# Nanobody mutations at the interface with a Bremerella regulator of nucleoside diphosphate kinase

The target was the regulator of nucleoside diphosphate kinase from Bremerella: MIQKKKPTKHIILTDGDYRRLVALLNDSFALALSQKPYLKDLRGELDIAEIVESGKIPRDVVTMHSIVRLRDVSSHEVDVFTLVFPREANIIEGKLSVLAPIGTAILGQRVGDVVTWPVPSGNVKVEIEEVLAPDSRLETTL

The starting nanobody, numbered sequentially along the chain, was: QVQLQESGGGLVQAGGSLRLSCAASGSTSGIKSWGWYRQAPGKQREFVAISRRFLTEYAGSVKGRFTISRDNAKNTVYLQMNSLEPEDTAVYYCNVRKIIEEYWGQGTQVTVSA

Here is the predicted structure of the unmutated complex.
């Protein structure tokens, strides 16, 4: 019997990002990773993803290369990440792989959404405080 | 200035478990990440695990066996090491980073006998 399906997120992507994500999940290394429940969910979400031109991605939606401010609901502490493909990942620079549990959890979410994902110490609950479009991050000086 | 004190190392048989602790003191506000590194005799220091708010990463050789965690109230980071192998024998170092500053502990020896 197929496992009961979780509610599917509405992911919005450019065609280029969609093709890169599909290719990543079809790679033989990515097949080993797809045995993880959250990566299986991502594959299902990509099957029904909305493909749009880059200018049509809503400004409040987390997509590839979005800069995202996340607030820990319990501690109120914040951190800022850029959602990236795995080869670009760098935890010290705040570059968060889309294939990490938090990366898959926030892809497709909107400003104000609260997401929860498991970590070794339990569950983490965060609010998406702010989303910047991939090309808009240079406007935050001063 | 951050001071780091590791503890919990020792001798254990293959297949066994150890839990390392690293207590941070001093100017601990502003720490962005907590990490564990290790150095075996004759080898370069290598990455083991890192924790940043909302994120953890592990070296491939320890993934699934080691778990990094933190107790914010105690300013302490832990490394739970399960299914230890002789190849895990090393001095384990705690590392913390602020934006540009990096601090290291003195290390704790872990020895895994066959």
């Amino acid at each position: 019997m197929i496992q009961k399906k979780k509610p599917t997120k509405h992911i919005i992507l450019t065609d280029g990002d969609y093709r890169r994500l599909v290719a990543l999940l079809n790679d033989s290394f990515a097949l080993a990773l797809s045995q993880k429940p959250y990566l299986k969910d991502l594959r299902g979400e990509l099957d029904i993803a909305e493909i749009v031109e880059s200018g049509k991605i809503p400004r409040d939606v987390v997509t590839m290369h979005s800069i995202v401010r996340l607030r820990d609901v319990s501690s109120h502490e914040v951190d800022v990440f850029t959602l990236v493909f795995p080869r670009e990942a760098n935890i010290i620079e705040g570059k968060l792989s889309v294939l990490a549990p938090i990366g898959t959890a926030i892809l497709g979410q909107r400003v104000g959404d609260v997401v929860t994902w498991p970590v070794p110490s339990g569950n983490v609950k965060v609010e998406i405080e702010e989303v910047l479009a991939p090309d808009s991050r240079l406007e935050t000086t001063l | 200035q951050v001071q780091l004190q590791e503890s919990g190392g020792g001798l254990v048989q293959a297949g066994g478990s150890l839990r390392l602790s690293c207590a941070a003191s001093g100017s601990t506000s502003g720490i962005k990440s907590w990490g564990w590194y290790r150095q075996a005799p004759g080898k370069q220091r290598e990455f083991v695990a890192i924790s940043r708010r909302f994120l953890t990463e592990y070296a491939g050789s320890v993934k699934g066996r080691f778990t990094i965690s933190r107790d914010n109230a105690k300013n302490t980071v832990y490394l739970q090491m399960n299914s230890l192998e002789p190849e895990d024998t090393a001095v384990y170092y705690c590392n913390v980073r602020k934006i540009i500053e990096e601090y290291w502990g003195q290390g704790t020896q872990v020895t895994v006998s066959a």

All structures and binding outcomes here were computed, and none was measured.

## CDR2 against the target's strands and helix

For binding to the target, R52->I was predicted to be strongly detrimental. In the starting design, this CDR2 arginine formed a salt bridge with target D79, lay against target F81 and I91, and hydrogen-bonded to the backbone of the target's helical I91 and I92. An isoleucine side chain is shorter and can make none of those polar contacts, which may be why the variant had no reliable binding pose. The starting design remained the incumbent.

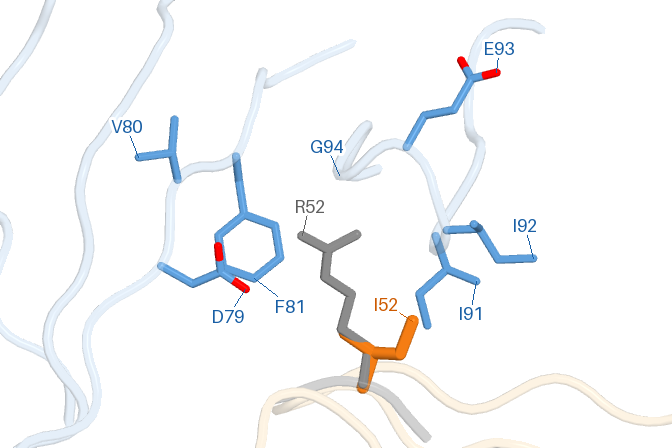
Binder R52->I near target D79, F81, I91 and I92, with the old side chain in gray, the new one in orange and target residues in blue. Dashes in these pictures mark polar contacts in a single prediction; the discussion ignores those that don't recur across predictions.

With F54->L in CDR2, the binder's predicted affinity rose. The phenylalanine had touched target D72, F81, I102, W117, V124 and V126. Leucine kept D72 and F81, traded the others for target strand residues L70, E77 and D79, and made a backbone hydrogen bond to D79. Binder R52 also gained packing against D79, and binder R70 formed a salt bridge with target E77. The smaller side chain probably let the loop settle closer to the strand. This variant became the incumbent.

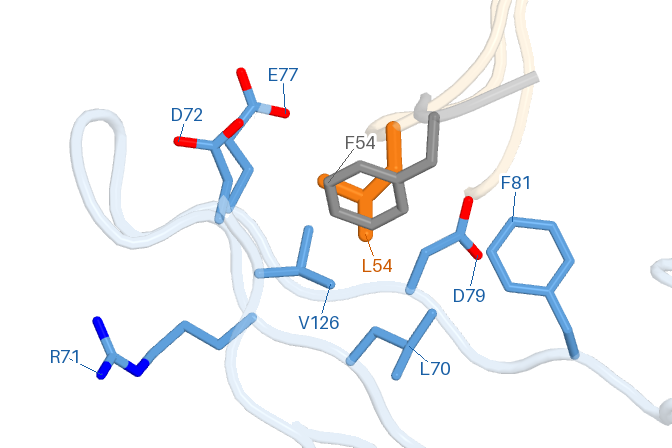
Binder F54->L among target L70, D72, E77, D79, F81 and V126.

In silico, the K32->E/L54->E variant's affinity declined sharply relative to the incumbent, and no credible complex emerged. Binder K32, in CDR1, had made no lasting contact, whereas L54 sat beside the target's acidic D72, E77 and D79. Charge repulsion at position 54 was a plausible cause, though the mutations were not tested separately. Neither was kept.

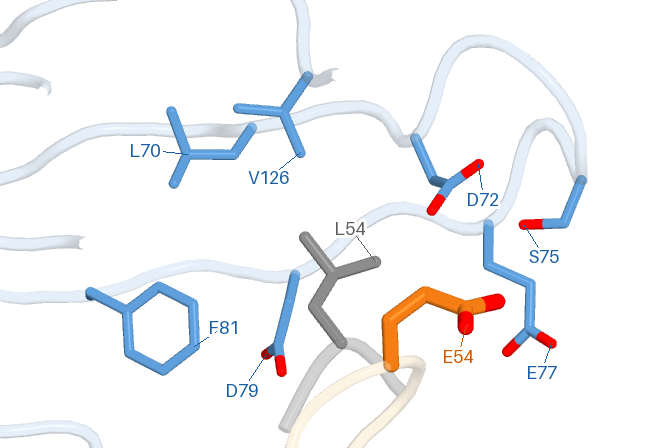
Binder L54->E laid onto the earlier design's pose, near target D72, E77, D79 and F81.

In the R52->W variant, the modelled interaction with the target was greatly weakened. The incumbent's arginine paired with target D79 and hydrogen-bonded to the backbone of target V80, I91 and I92. Tryptophan offers plenty of packing surface, but its rigid, neutral ring presumably could not reproduce that network. The variant could not be placed with confidence, and R52 stayed.

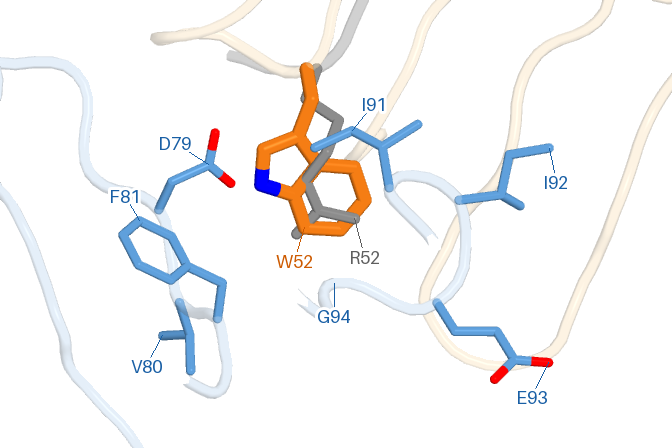
Binder R52->W beside target D79, V80, F81, I91 and I92.

For target binding, G30->P/L55->T was computed to be very harmful, leaving no dependable pose. Binder G30 in CDR1 had no persistent contact, while L55 in CDR2 rested on target F81 and I91. A shorter, more polar threonine may have covered that hydrophobic patch poorly, or proline may have strained CDR1 by replacing a flexible glycine. The incumbent was unchanged.

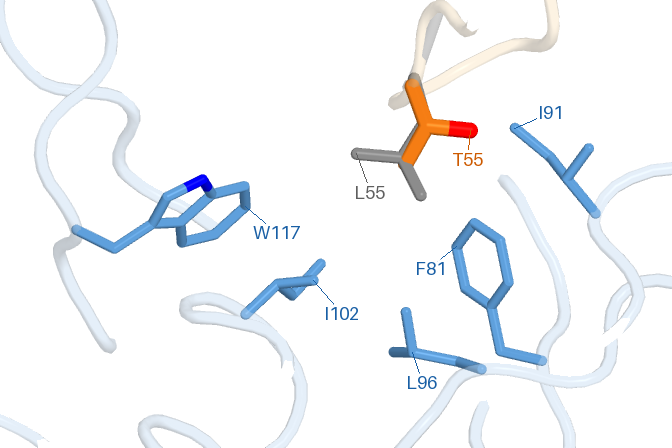
Binder L55->T superimposed on the earlier design's pose, with target F81, I91, L96, I102 and W117.

When the binder carried R52->H/R53->K, its expected affinity fell steeply, and its position on the target became uncertain. Binder R53, also in CDR2, had lain along target E77, V78 and D79 and formed a salt bridge with E77. Lysine retained that positive charge, but histidine at 52 is short and mostly neutral, a poor substitute for an arginine linking target D79 to the helix backbone. That made position 52 the likelier culprit, without isolating it. Both mutations were dropped.

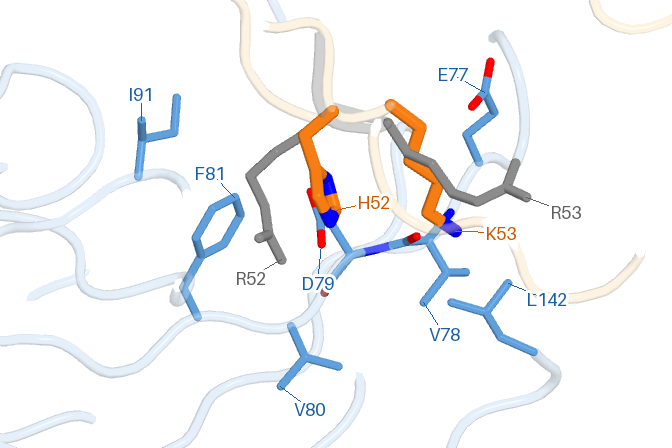
Binder R52->H/R53->K laid onto the earlier design's pose, near target E77, V78, D79, F81 and I91.

## Around target I91 and I92

The E57->D/I99->G variant's computed affinity improved over the incumbent. In CDR2, D57 touched target I91 just as the glutamate had. In CDR3, I99 had only grazed target L142, and glycine made no lasting contact. Elsewhere, binder framework residue F47 came to rest on target I92 and binder R53 gained a hydrogen bond to the backbone of target V78, while binder I50 lost touch with target I91. These shifts suggested a small reseating, but the contacts did not reveal which mutation helped. Both were carried forward.

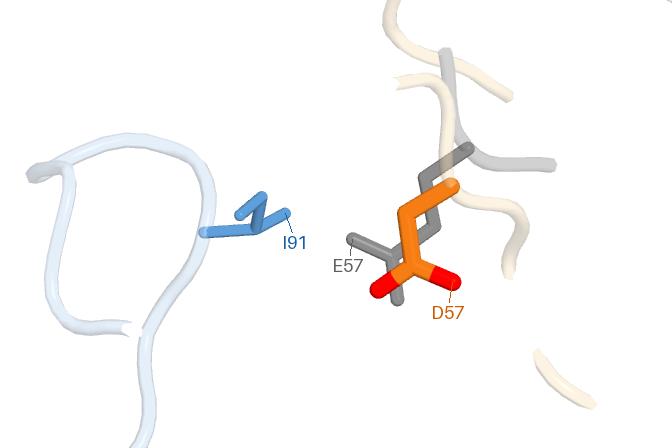
Binder E57->D next to target I91.

In the R97->Y variant, the predicted interaction was weakened. This CDR3 arginine had merely brushed target I92. Tyrosine packed against it, and binder I50 regained target I91. The contacts therefore did not explain the loss, a useful reminder that added packing need not mean a better design. R97 was retained.

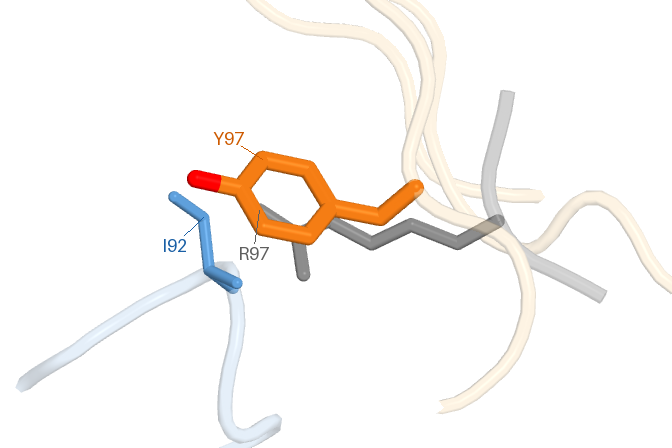
Binder R97->Y next to target I92.

## CDR2 around target D79 and F81

For binding, L54->D was predicted to be severely detrimental. Leucine had fitted against target L70 and F81 as well as the acidic D72, E77 and D79. Aspartate would remove hydrophobic surface and bring a negative charge close to those carboxylates, and either effect could account for the lack of a convincing pose. The incumbent kept L54.

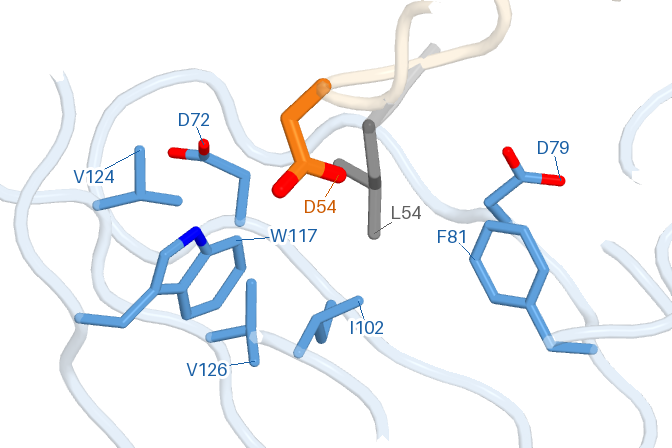
Binder L54->D overlaid on the earlier design's pose, with target D72, D79, F81, I102 and W117.

With L54->N/D57->E, the binder's modelled affinity dropped a long way, and no trustworthy pose was found. Glutamate at 57 had already been compatible with touching target I91 in earlier designs, so suspicion fell mainly on asparagine. Even a neutral polar group may have been a poor replacement for leucine against target L70 and F81, although a double mutant could not prove it. Neither change was adopted.

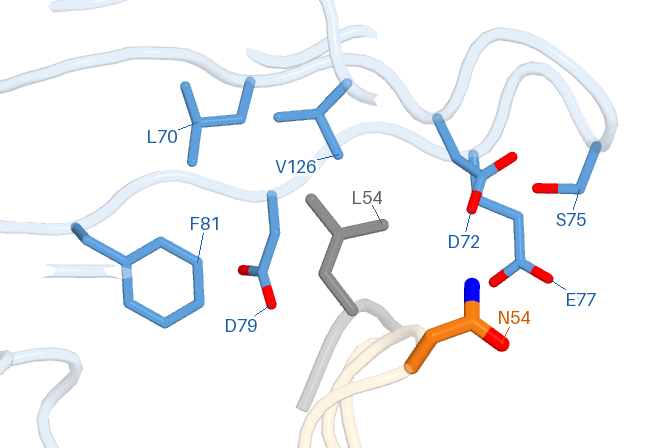
Binder L54->N laid onto the earlier design's pose, among target L70, D72, E77, D79 and F81.

In silico, the R52->K/L55->A variant's affinity fell far below the incumbent's, with no well-defined complex. Lysine kept the charge facing target D79 but lacked the broad guanidinium group with which arginine can donate hydrogen bonds in several directions. Alanine removed most of a leucine that by then touched target F81, I91, I102 and W117. Either loss could have been responsible, and the incumbent stood.

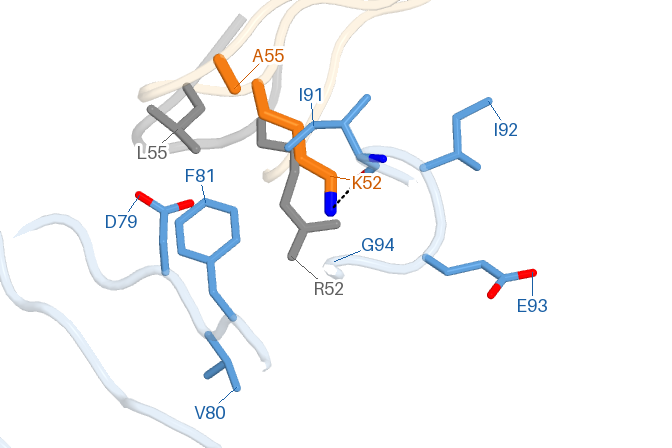
Binder R52->K/L55->A near target D79, V80, F81, I91 and I92.

In the R53->P variant, the computed interaction with the target was strengthened. The incumbent's R53 had contacted target E77, V78 and D79 and hydrogen-bonded to the V78 backbone, though it no longer showed its earlier salt bridge. Proline kept only the packing on V78 and D79, and binder L54 also lost contact with target E77. Contacts alone did not account for the gain. One possibility was that proline, by restricting the backbone, held CDR2 in a shape suited to the strand. This variant became the incumbent.

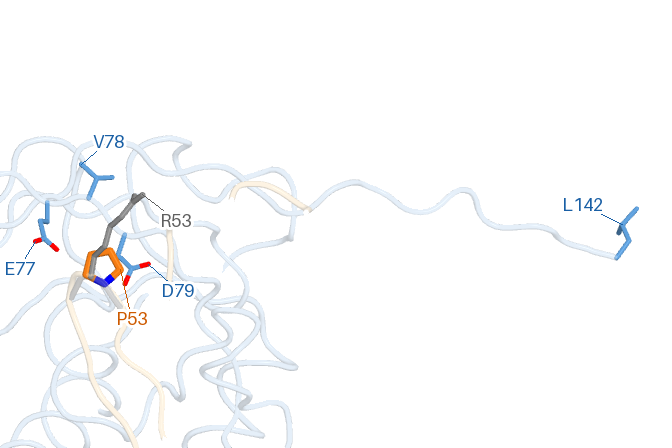
Binder R53->P alongside target E77, V78 and D79.

For binding to the target, R52->F was modelled as highly detrimental. This comparison was instructive because phenylalanine still packed on target D79, F81 and I91, and binder L54 even gained target V126. What disappeared were the salt bridge to D79 and the hydrogen bonds to the backbone of target V80, I91 and I92. Those polar contacts therefore seemed to be the arginine's main contribution, and R52 stayed.

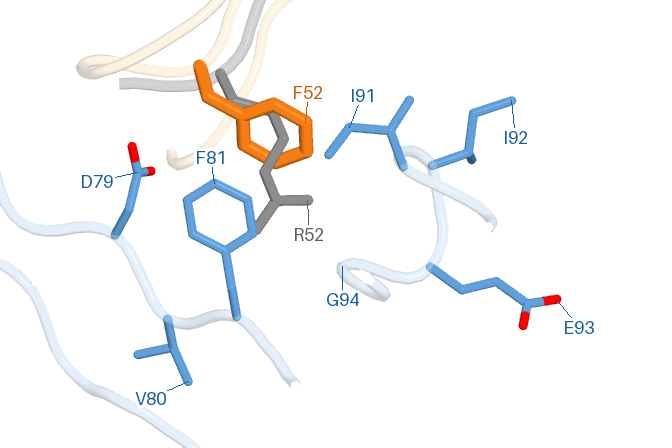
Binder R52->F beside target D79, V80, F81, I91 and I92.

When the binder carried P53->V/L54->N, its predicted affinity fell heavily, and it could not be positioned reliably. Valine gave up the backbone constraint of the proline lying on target V78 and D79, while asparagine put a polar amide where leucine had met target L70 and F81. The result agreed with the other polar replacements at 54, but valine may have shared the blame. The pair was discarded.

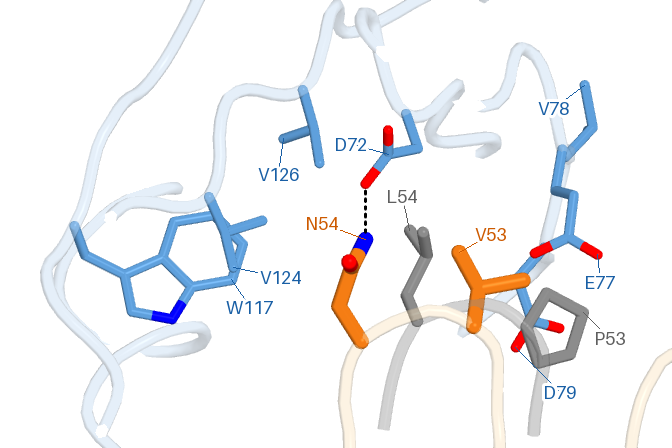
Binder P53->V/L54->N near target D72, E77, V78, D79 and W117.

The P53->R/L54->F variant's computed affinity declined greatly relative to the incumbent. Both positions had reverted to their starting residues. R53 made a salt bridge with target E77 and a hydrogen bond to the V78 backbone, and F54 reached target I102, W117 and V126. However, the backbone hydrogen bond from position 54 to target D79 vanished, as did the packing of binder R52 on target D79, binder F47 on target I92 and binder L55 on target I102. New contacts from binder I50 and L55 to target I91 and L96, respectively, apparently did not compensate. The bulkier pair probably seated the loop less well, and the incumbent was kept.

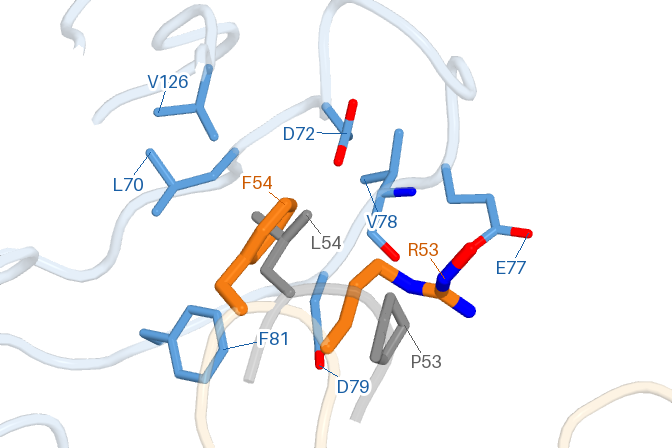
Binder P53->R/L54->F among target L70, D72, E77, V78, D79 and F81.

## The whole interface

The best design carried F54->L/E57->D/I99->G/R53->P. It was predicted to bind far better than the starting nanobody, with a confidently modelled interface.

Its sequence was: QVQLQESGGGLVQAGGSLRLSCAASGSTSGIKSWGWYRQAPGKQREFVAISRPLLTDYAGSVKGRFTISRDNAKNTVYLQMNSLEPEDTAVYYCNVRKGIEEYWGQGTQVTVSA

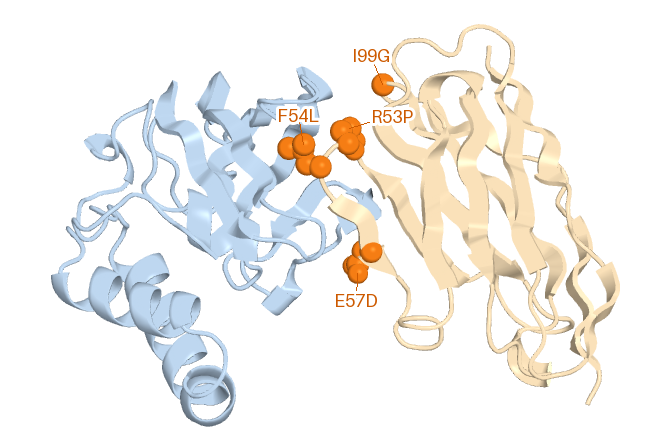
The final complex, with the target in pale blue, the binder in pale orange and side chains that differ from the start as orange spheres.

The predictions favored a binder whose CDR2 spanned the target's E77 to F81 strand and the helix bearing I91 and I92. Binder position 52 needed arginine, pairing with target D79 and hydrogen-bonding to the backbone of both elements. Proline was preferred at 53, against target V78 and D79. Position 54 did best with leucine, a medium-sized hydrophobic residue that met target L70 and F81 while allowing a backbone hydrogen bond to D79. Leucine at 55 covered target F81, I91 and I102, though its replacements were tested only in double mutants.

Around that core, binder F47, I50 and R97 touched target I92, binder D57 touched target I91, and the binder's framework R70 and N72 engaged target E77 through a salt bridge and a hydrogen bond. The predictions argued against replacing R52, putting acidic or polar residues at 54, restoring the bulky pair at 53 and 54, placing tyrosine at 97 and, more tentatively, shortening L55.